# Side-chain swaps in a minibinder against an MPN domain

The target is an MPN domain-containing protein from Lactobacillaceae.

Target sequence: MKQIGTKTEGQTKLTIGTQAGSSRTVGIALSDEMSDLRQETLLLLALNVKNQVVARCEVFRGTVDACVAHPRDVFYQAIVANAARVIVAHNHPSGLAKPSPSDQEFGQRLWLAGQLLGIELLDCFIVGRHSYFSFGEHDLFNAVTLPEILAEKDTATS

Starting binder: MSERAYAERILRIWRERSEELLRIAAGSSEEQRARLRFFLEVARPPEDPEAIREYLEMLFRREEVAAEFFRKYGLPDVGDAYLDMMRELKQ

Predicted starting complex, target first:
């Protein structure tokens, strides 16, 4: 994947080498970058221990309908980037930053995968038109109910 | 060993050792087993022979973190077996 932030987006605060700041600063930067995308796009920011961006990866790009990437797709990229921490974001072409139930489940699954792999998910963002929704700001990681997000139905009812 | 044969060997070991880890965890809580299954799914090596070796090198750097997490999460025997799995993958 080609790194872009070093030559074309001088105004982008989240290019390679940039220090990731507060959720507000990151959310505003992501909103500026992703608000106009017509397809749902999932962006991974891989960070080092100093919270500096070391890689940016477009993990998934969907159709007009919602697309759900598996946490494996995100963390594969994080592992090969040798990330210490990650930030994940995707946009809603509808313009609404509010997460659907599927978005909440996905963000919570990402958080859990980060815990298990030792690559902390600092935050997950949904980007709408000139707006963002931060999972961290809304305490969505504190409400993780593992059976629901890890749902393995006992089809035979143990 | 060709890249394809190497990848096939790695994926066979991953599958067999994952089954062993799940057997070790059979008496654990549903939550503990669900976390283990999720981990094994997320961490599973790629099938692409050109990518699998680089991926494993990065995964190996995290092996102690994962084992420690399993120990802290109430699965110490899983943590020990995970490190055995890592040793076999390195052979």
């Amino acid at each position: 994947m080609k790194q872009i932030g070093t030559k074309t987006e001088g105004q982008t605060k989240l290019t390679i080498g940039t220090q990731a700041g507060s959720s507000r600063t990151v959310g505003i930067a992501l909103s500026d970058e992703m608000s106009d995308l017509r397809q749902e796009t999932l962006l991974l920011l891989a960070l080092n221990v100093k919270n500096q961006v070391v890689a940016r990866c477009e993990v998934f790009r969907g159709t007009v309908d919602a697309c759900v990437a598996h946490p494996r797709d995100v963390f594969y990229q994080a592992i090969v980037a040798n990330a210490a921490r990650v930030i994940v974001a995707h946009n809603h072409p509808s313009g609404l930053a509010k997460p659907s139930p599927s978005d909440q489940e996905f963000g919570q699954r990402l958080w859990l995968a980060g815990q298990l792999l030792g690559i902390e998910l600092l935050d997950c963002f949904i980007v709408g038109r000139h707006s963002y929704f931060s999972f961290g700001e809304h305490d969505l990681f504190n409400a993780v109910t593992l059976p629901e997000i890890l749902a393995e139905k006992d089809t035979a009812t143990s | 060993m060709s890249e394809r044969a190497y990848a096939e060997r790695i994926l066979r070991i991953w599958r067999e050792r994952s089954e062993e880890l799940l057997r070790i965890a059979a008496g654990s809580s549903e939550e503990q087993r669900a976390r283990l299954r999720f981990f094994l799914e997320v961490a599973r090596p790629p099938e692409d022979p050109e990518a699998i070796r680089e991926y494993l090198e990065m995964l190996f750097r995290r092996e102690e973190v994962a084992a420690e997490f399993f120990r802290k999460y109430g699965l110490p025997d899983v943590g020990d077996a995970y490190l055995d799995m890592m040793r076999e993958l390195k052979q």

All structures and binding outcomes here are computed predictions, with nothing measured in an assay.

## Round 1: R35F and E41Q

Problem: On binder helix 2, Arg35 grazes target Leu112, Leu116 and Leu150, while Glu41 hydrogen-bonds to target His70. Is the R35F/E41Q variant predicted to bind more strongly?

Solution: No, predicted binding appears comparable, so the starting design remains the baseline. Phe35 rests against target Leu116 and Leu150, but Gln41 loses the hydrogen bond. A gain and a loss may be cancelling.

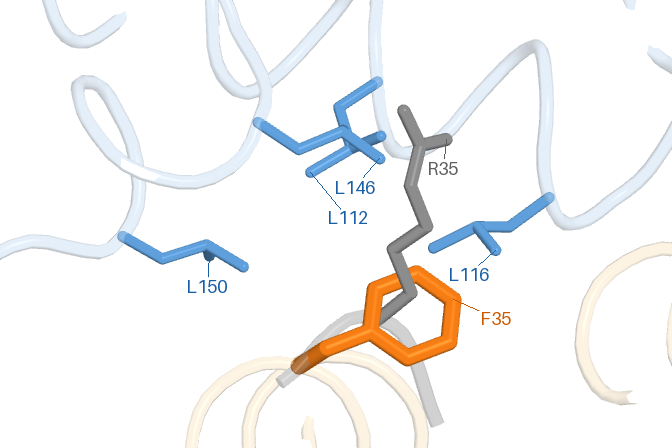
R35F, with the old side chain gray, the new one orange, and target Leu112, Leu116, Leu146 and Leu150 blue. Each close-up shows one of several predicted models, with close polar atoms joined by dashes; a bond that most other predictions lack is treated as absent in the text.

## Round 2: F69N

Problem: Phe69, on binder helix 3, lies against target Gln115 and Leu116. Would F69N make the binder better?

Solution: Probably, yes; the prediction improves, and F69N enters the baseline. Asn69 hydrogen-bonds to the backbone of those same residues. A small amide likely suits this spot because it can satisfy exposed backbone groups, which a phenyl ring cannot.

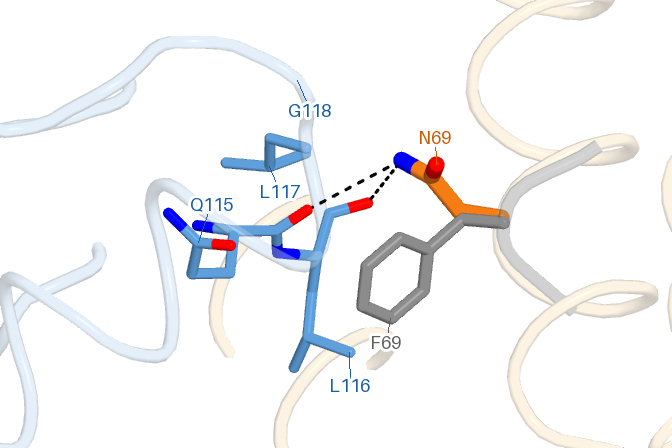
F69N beside target Gln115, Leu116, Leu117 and Gly118.

## Round 3: Y55V

Problem: Tyr55, on binder helix 3, contacts target Tyr76 and Ile79. Is Y55V likely to make the binder stickier toward the target?

Solution: No, it is predicted to be far less sticky, so Tyr55 stays. Val55 reaches the same partners, but binder Met58 loses target Val80, and binder Arg62 loses target Ala83 and Ile119. The shorter side chain may change how the helix sits.

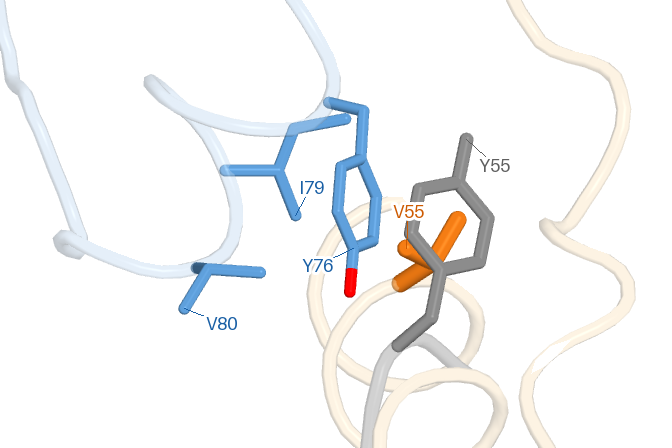
Y55V with target Tyr76, Ile79 and Val80.

## Round 4: V42E

Problem: Val42, on binder helix 2, nestles among target Pro71, Phe75, Ala113 and Leu117. Is the V42E variant predicted to bind more strongly?

Solution: No, predicted binding is far weaker, and the baseline holds. The complex is too uncertain for its contacts to be read. Burying a carboxylate in this nonpolar pocket would plausibly be costly.

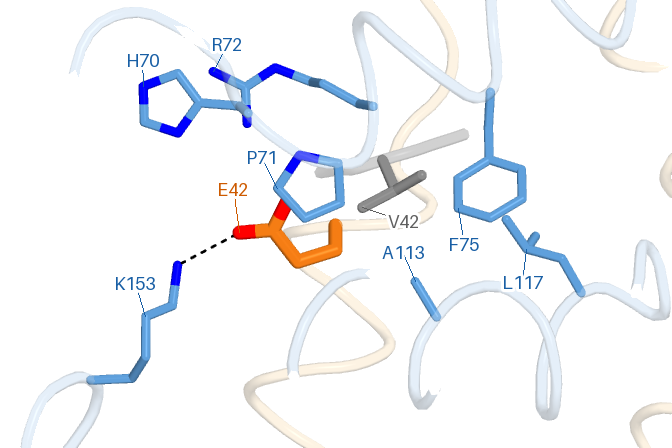
V42E among target Pro71, Phe75, Ala113 and Leu117.

## Round 5: V42F

Problem: Take binder Val42 again, in the same nonpolar target pocket. Would V42F make the binder better?

Solution: Probably not; the prediction looks far worse, and valine is retained. Phe42 touches target Ala113, Leu116 and Leu117, but misses Pro71 and Phe75. Together with V42E, this suggests that the pocket needs something compact as well as hydrophobic.

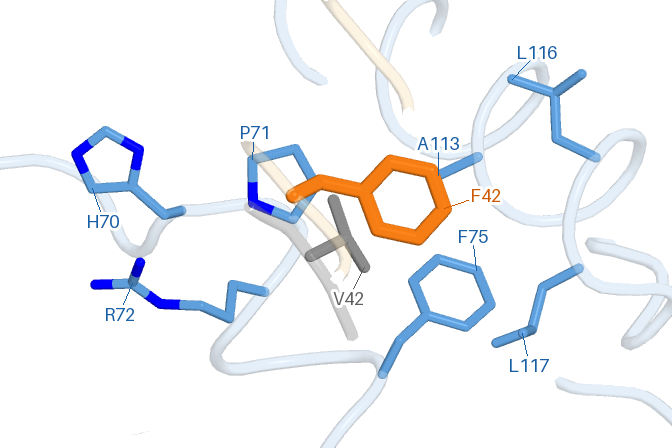
V42F near target Pro71, Phe75, Ala113, Leu116 and Leu117.

## Round 6: Y55W and Y73V

Problem: On binder helix 3, Tyr55 meets target Tyr76 and Ile79, and Tyr73 leans on target Leu116. Is Y55W with Y73V likely to make the binder stickier?

Solution: No, it is modelled as far less sticky, and neither swap is kept. Trp55 adds target Phe75, but Val73 has no stable contact, and binder Asn69 loses its hydrogen bond to target Leu116. The bulkier ring, the shortened side chain or both could be responsible.

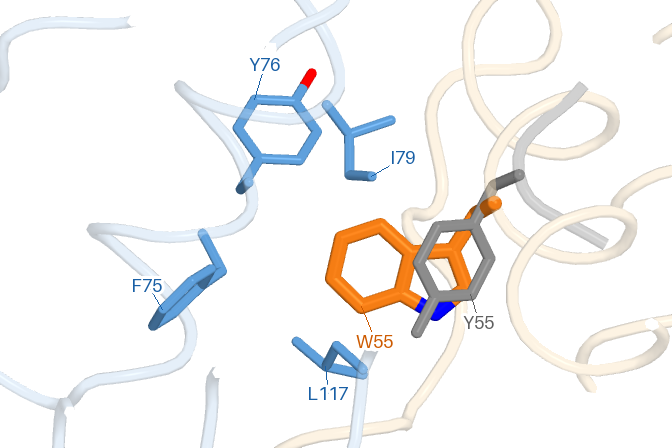
Y55W near target Phe75, Tyr76, Ile79 and Leu117, with the old binder overlaid on the new pose.

## Round 7: E31F

Problem: Glu31, on binder helix 2, has no consistent contact with the target. Is the E31F variant predicted to bind more strongly?

Solution: No, it appears comparable in the prediction, so Glu31 remains. Phe31 reaches target Leu112, Leu146, Pro147 and Leu150, while binder Phe38 gives up Leu112. The ring may partly redistribute packing, though the contacts do not fully explain the lack of gain.

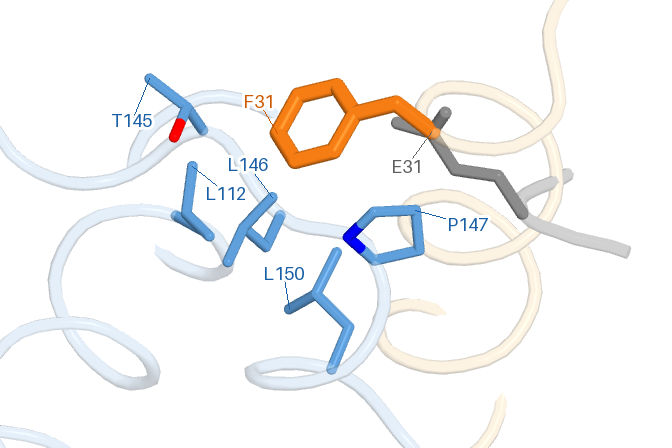
E31F beside target Leu112, Leu146, Pro147 and Leu150.

## Round 8: Y55A

Problem: Return to binder Tyr55 and its target partners, Tyr76 and Ile79. Would Y55A make the binder better?

Solution: Probably not; the computed result is far worse, and the swap is dropped. Ala55 only brushes target Ile79, and binder Met58 again loses target Val80. Since valine also fares badly, as does the pair containing tryptophan, tyrosine's particular size and shape seem to matter.

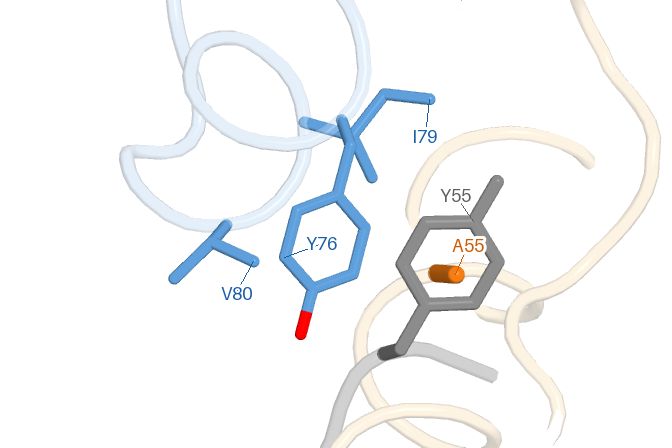
Y55A with target Tyr76, Ile79 and Val80.

## Round 9: A34W

Problem: Ala34, on binder helix 2, lightly touches target Leu150. Is A34W likely to make the binder stickier?

Solution: No, it is expected to be less sticky, so Ala34 stays. Trp34 contacts target Leu112 and Ile149, but binder Phe38 parts from target Leu150. The large indole may disturb the packing one helical turn away.

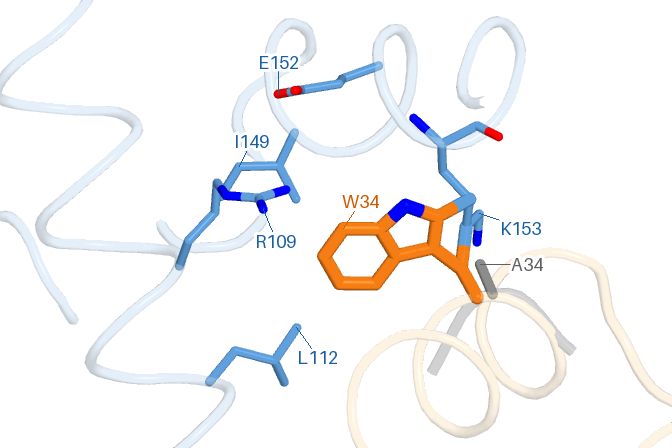
A34W near target Arg109, Leu112 and Ile149.

## Round 10: F38I and R44L

Problem: Phe38, on binder helix 2, spans target Pro71, Arg109, Leu112, Ala113, Leu116 and Leu150. Arg44, in the following binder loop, lies against the similarly charged target Arg72. Is the F38I/R44L variant predicted to bind more strongly?

Solution: No, modelled binding appears comparable, and the baseline stands. Ile38 keeps only target Ala113, while Leu44 touches target Arg72 and makes a backbone hydrogen bond with it. Relief of charge repulsion might offset the lost packing, but neither swap is tested alone.

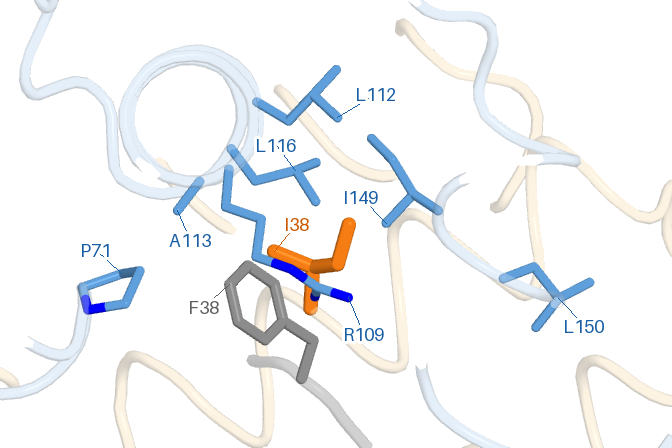
F38I among target Pro71, Arg109, Leu112, Ala113, Leu116 and Leu150.

## Round 11: E41W

Problem: In the baseline, binder Glu41 rests against target His70. Would E41W make the binder better?

Solution: Probably not; it looks worse in the prediction and is set aside. Trp41 trades His70 for target Pro71, Arg72 and Glu152. These largely charged surroundings may suit a smaller polar side chain better than a bulky aromatic one.

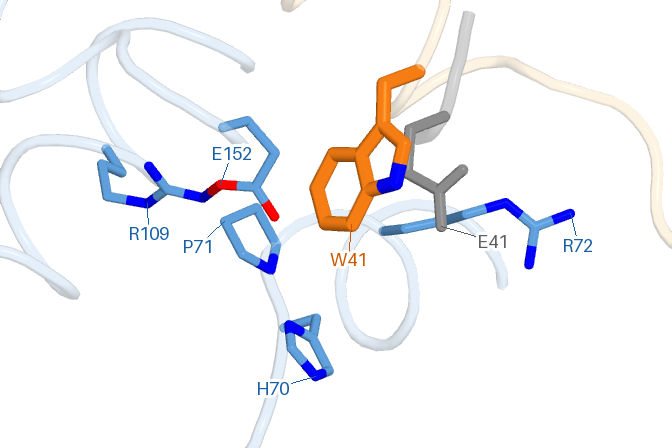
E41W beside target His70, Pro71, Arg72 and Glu152.

## Round 12: R35L

Problem: Arg35, on binder helix 2, now lies against target Leu116. Is R35L likely to make the binder stickier?

Solution: Yes, it is predicted to be stickier, and R35L joins F69N in the baseline. Leu35 keeps the same partner, binder Tyr73 gains target Leu146, and binder Glu41 leaves target His70. Leucine probably covers this leucine-rich patch without the cost of bringing a charge into it. Phenylalanine gave no net gain here, but its shape differs and it came with E41Q.

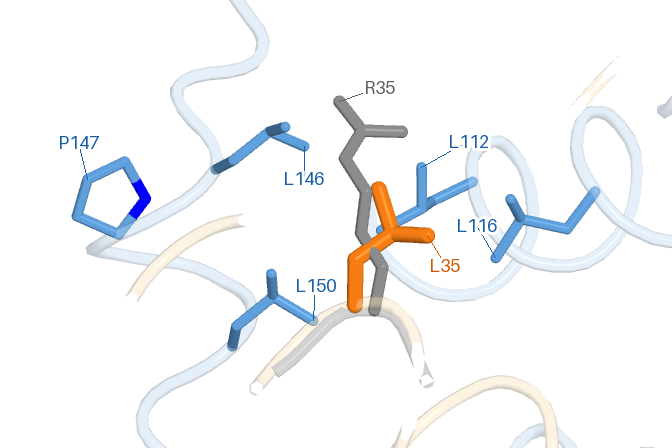
R35L with target Leu112, Leu116, Leu146 and Leu150.

## Round 13: F38R

Problem: Binder Phe38 still sits between target Pro71, Arg109, Leu112, Ala113, Leu116 and Leu150. Is the F38R variant predicted to bind more strongly?

Solution: No, computed binding is far weaker, so Phe38 stays. Arg38 merely skims target Arg109. A positive charge seems ill suited to a mostly hydrophobic pocket bordered by arginine, whereas nonpolar isoleucine was tolerated, at least alongside R44L.

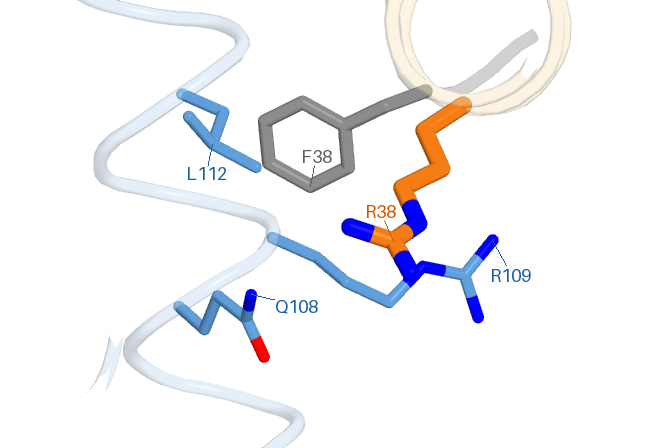
F38R near target Gln108, Arg109 and Leu112, with the old binder overlaid on the new pose.

## Round 14: E41D

Problem: Binder Glu41 now touches target Arg72 and forms a backbone hydrogen bond with it. Would E41D make the binder better?

Solution: Probably not; the prediction looks unchanged, and Glu41 remains. Asp41 hydrogen-bonds to target His70 instead. One polar contact seems to stand in for another, consistent with the neutral result for the pair containing E41Q.

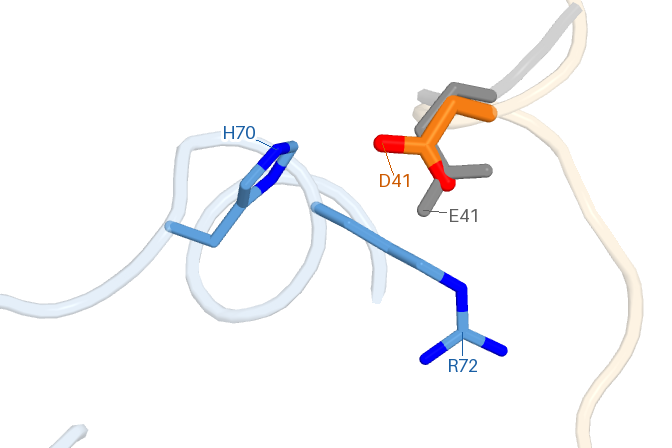
E41D beside target His70 and Arg72.

## Round 15: L35R and M58S

Problem: Binder Leu35 contacts target Leu116, while Met58, on binder helix 3, stretches across target Ile79, Val80 and Asn82. Is L35R with M58S likely to make the binder stickier?

Solution: No, it is predicted to be less sticky, and both swaps are dropped. Arg35 touches target Leu116 and Leu146, binder Tyr73 loses Leu146, and Ser58 retains only target Ile79. Undoing R35L probably contributes, so the cost of shortening Met58 remains uncertain.

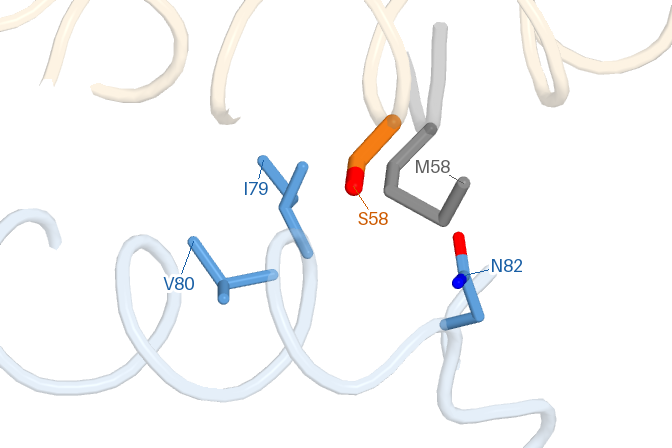
M58S with target Ile79, Val80 and Asn82.

## Round 16: I10A and A66I

Problem: Ile10, on binder helix 1, makes no lasting target contact, and Ala66, on binder helix 3, just reaches target Leu116. Is the I10A/A66I variant predicted to bind more strongly?

Solution: Yes, predicted binding appears stronger, and both swaps are carried forward. Ala10 still lacks a stable contact, while Ile66 settles against target Leu117; binder Val42 loses target Phe75. Added hydrophobic packing from Ile66 is a plausible explanation, but the effects of the two swaps cannot be separated.

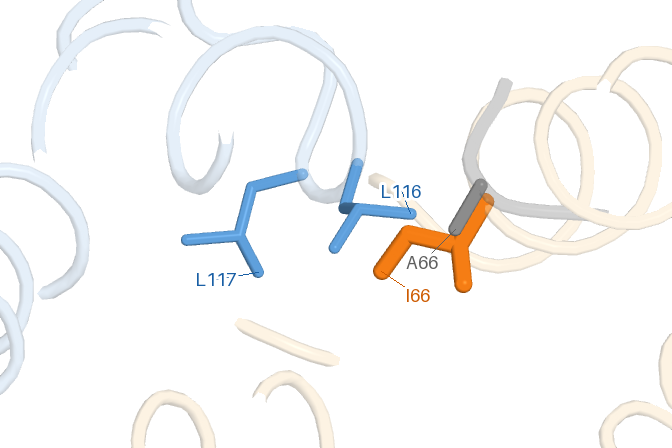
A66I beside target Leu116 and Leu117.

## What this target wants from a binder

The best design overall carries I10A, R35L, A66I and F69N. It is predicted to be far better than the starting binder, with a confidently modelled interface.

Final binder: MSERAYAERALRIWRERSEELLRIAAGSSEEQRALLRFFLEVARPPEDPEAIREYLEMLFRREEVIAENFRKYGLPDVGDAYLDMMRELKQ

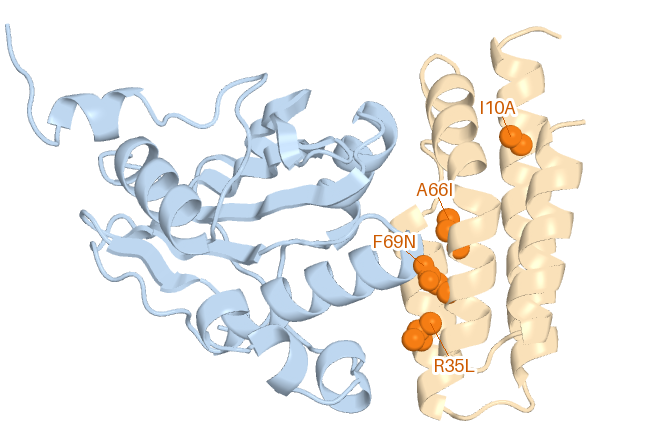
The final complex, with the target pale blue, the binder pale orange and side chains that differ from the start as orange spheres.

The predictions favor a hydrophobic face on binder helix 2 against target Leu112, Ala113 and Leu116: leucine at 35, a nonpolar residue such as phenylalanine at 38, and compact valine at 42. On binder helix 3, they favor tyrosine at 55 against target Tyr76 and Ile79, and asparagine at 69 to hydrogen-bond with the backbone of target Gln115 and Leu116. Binder Met58, Ile66 and Tyr73 extend the packing, although each was varied only alongside another swap.

In the binder, the predictions argue against a charge at 38 or 42, a large ring at 34, 41 or 42, and a smaller side chain at 55. Position 41 accepts either acidic residue, and extra packing at 31 brings no clear benefit. Matching the size and polarity of each site appears to matter more than simply touching more of the target.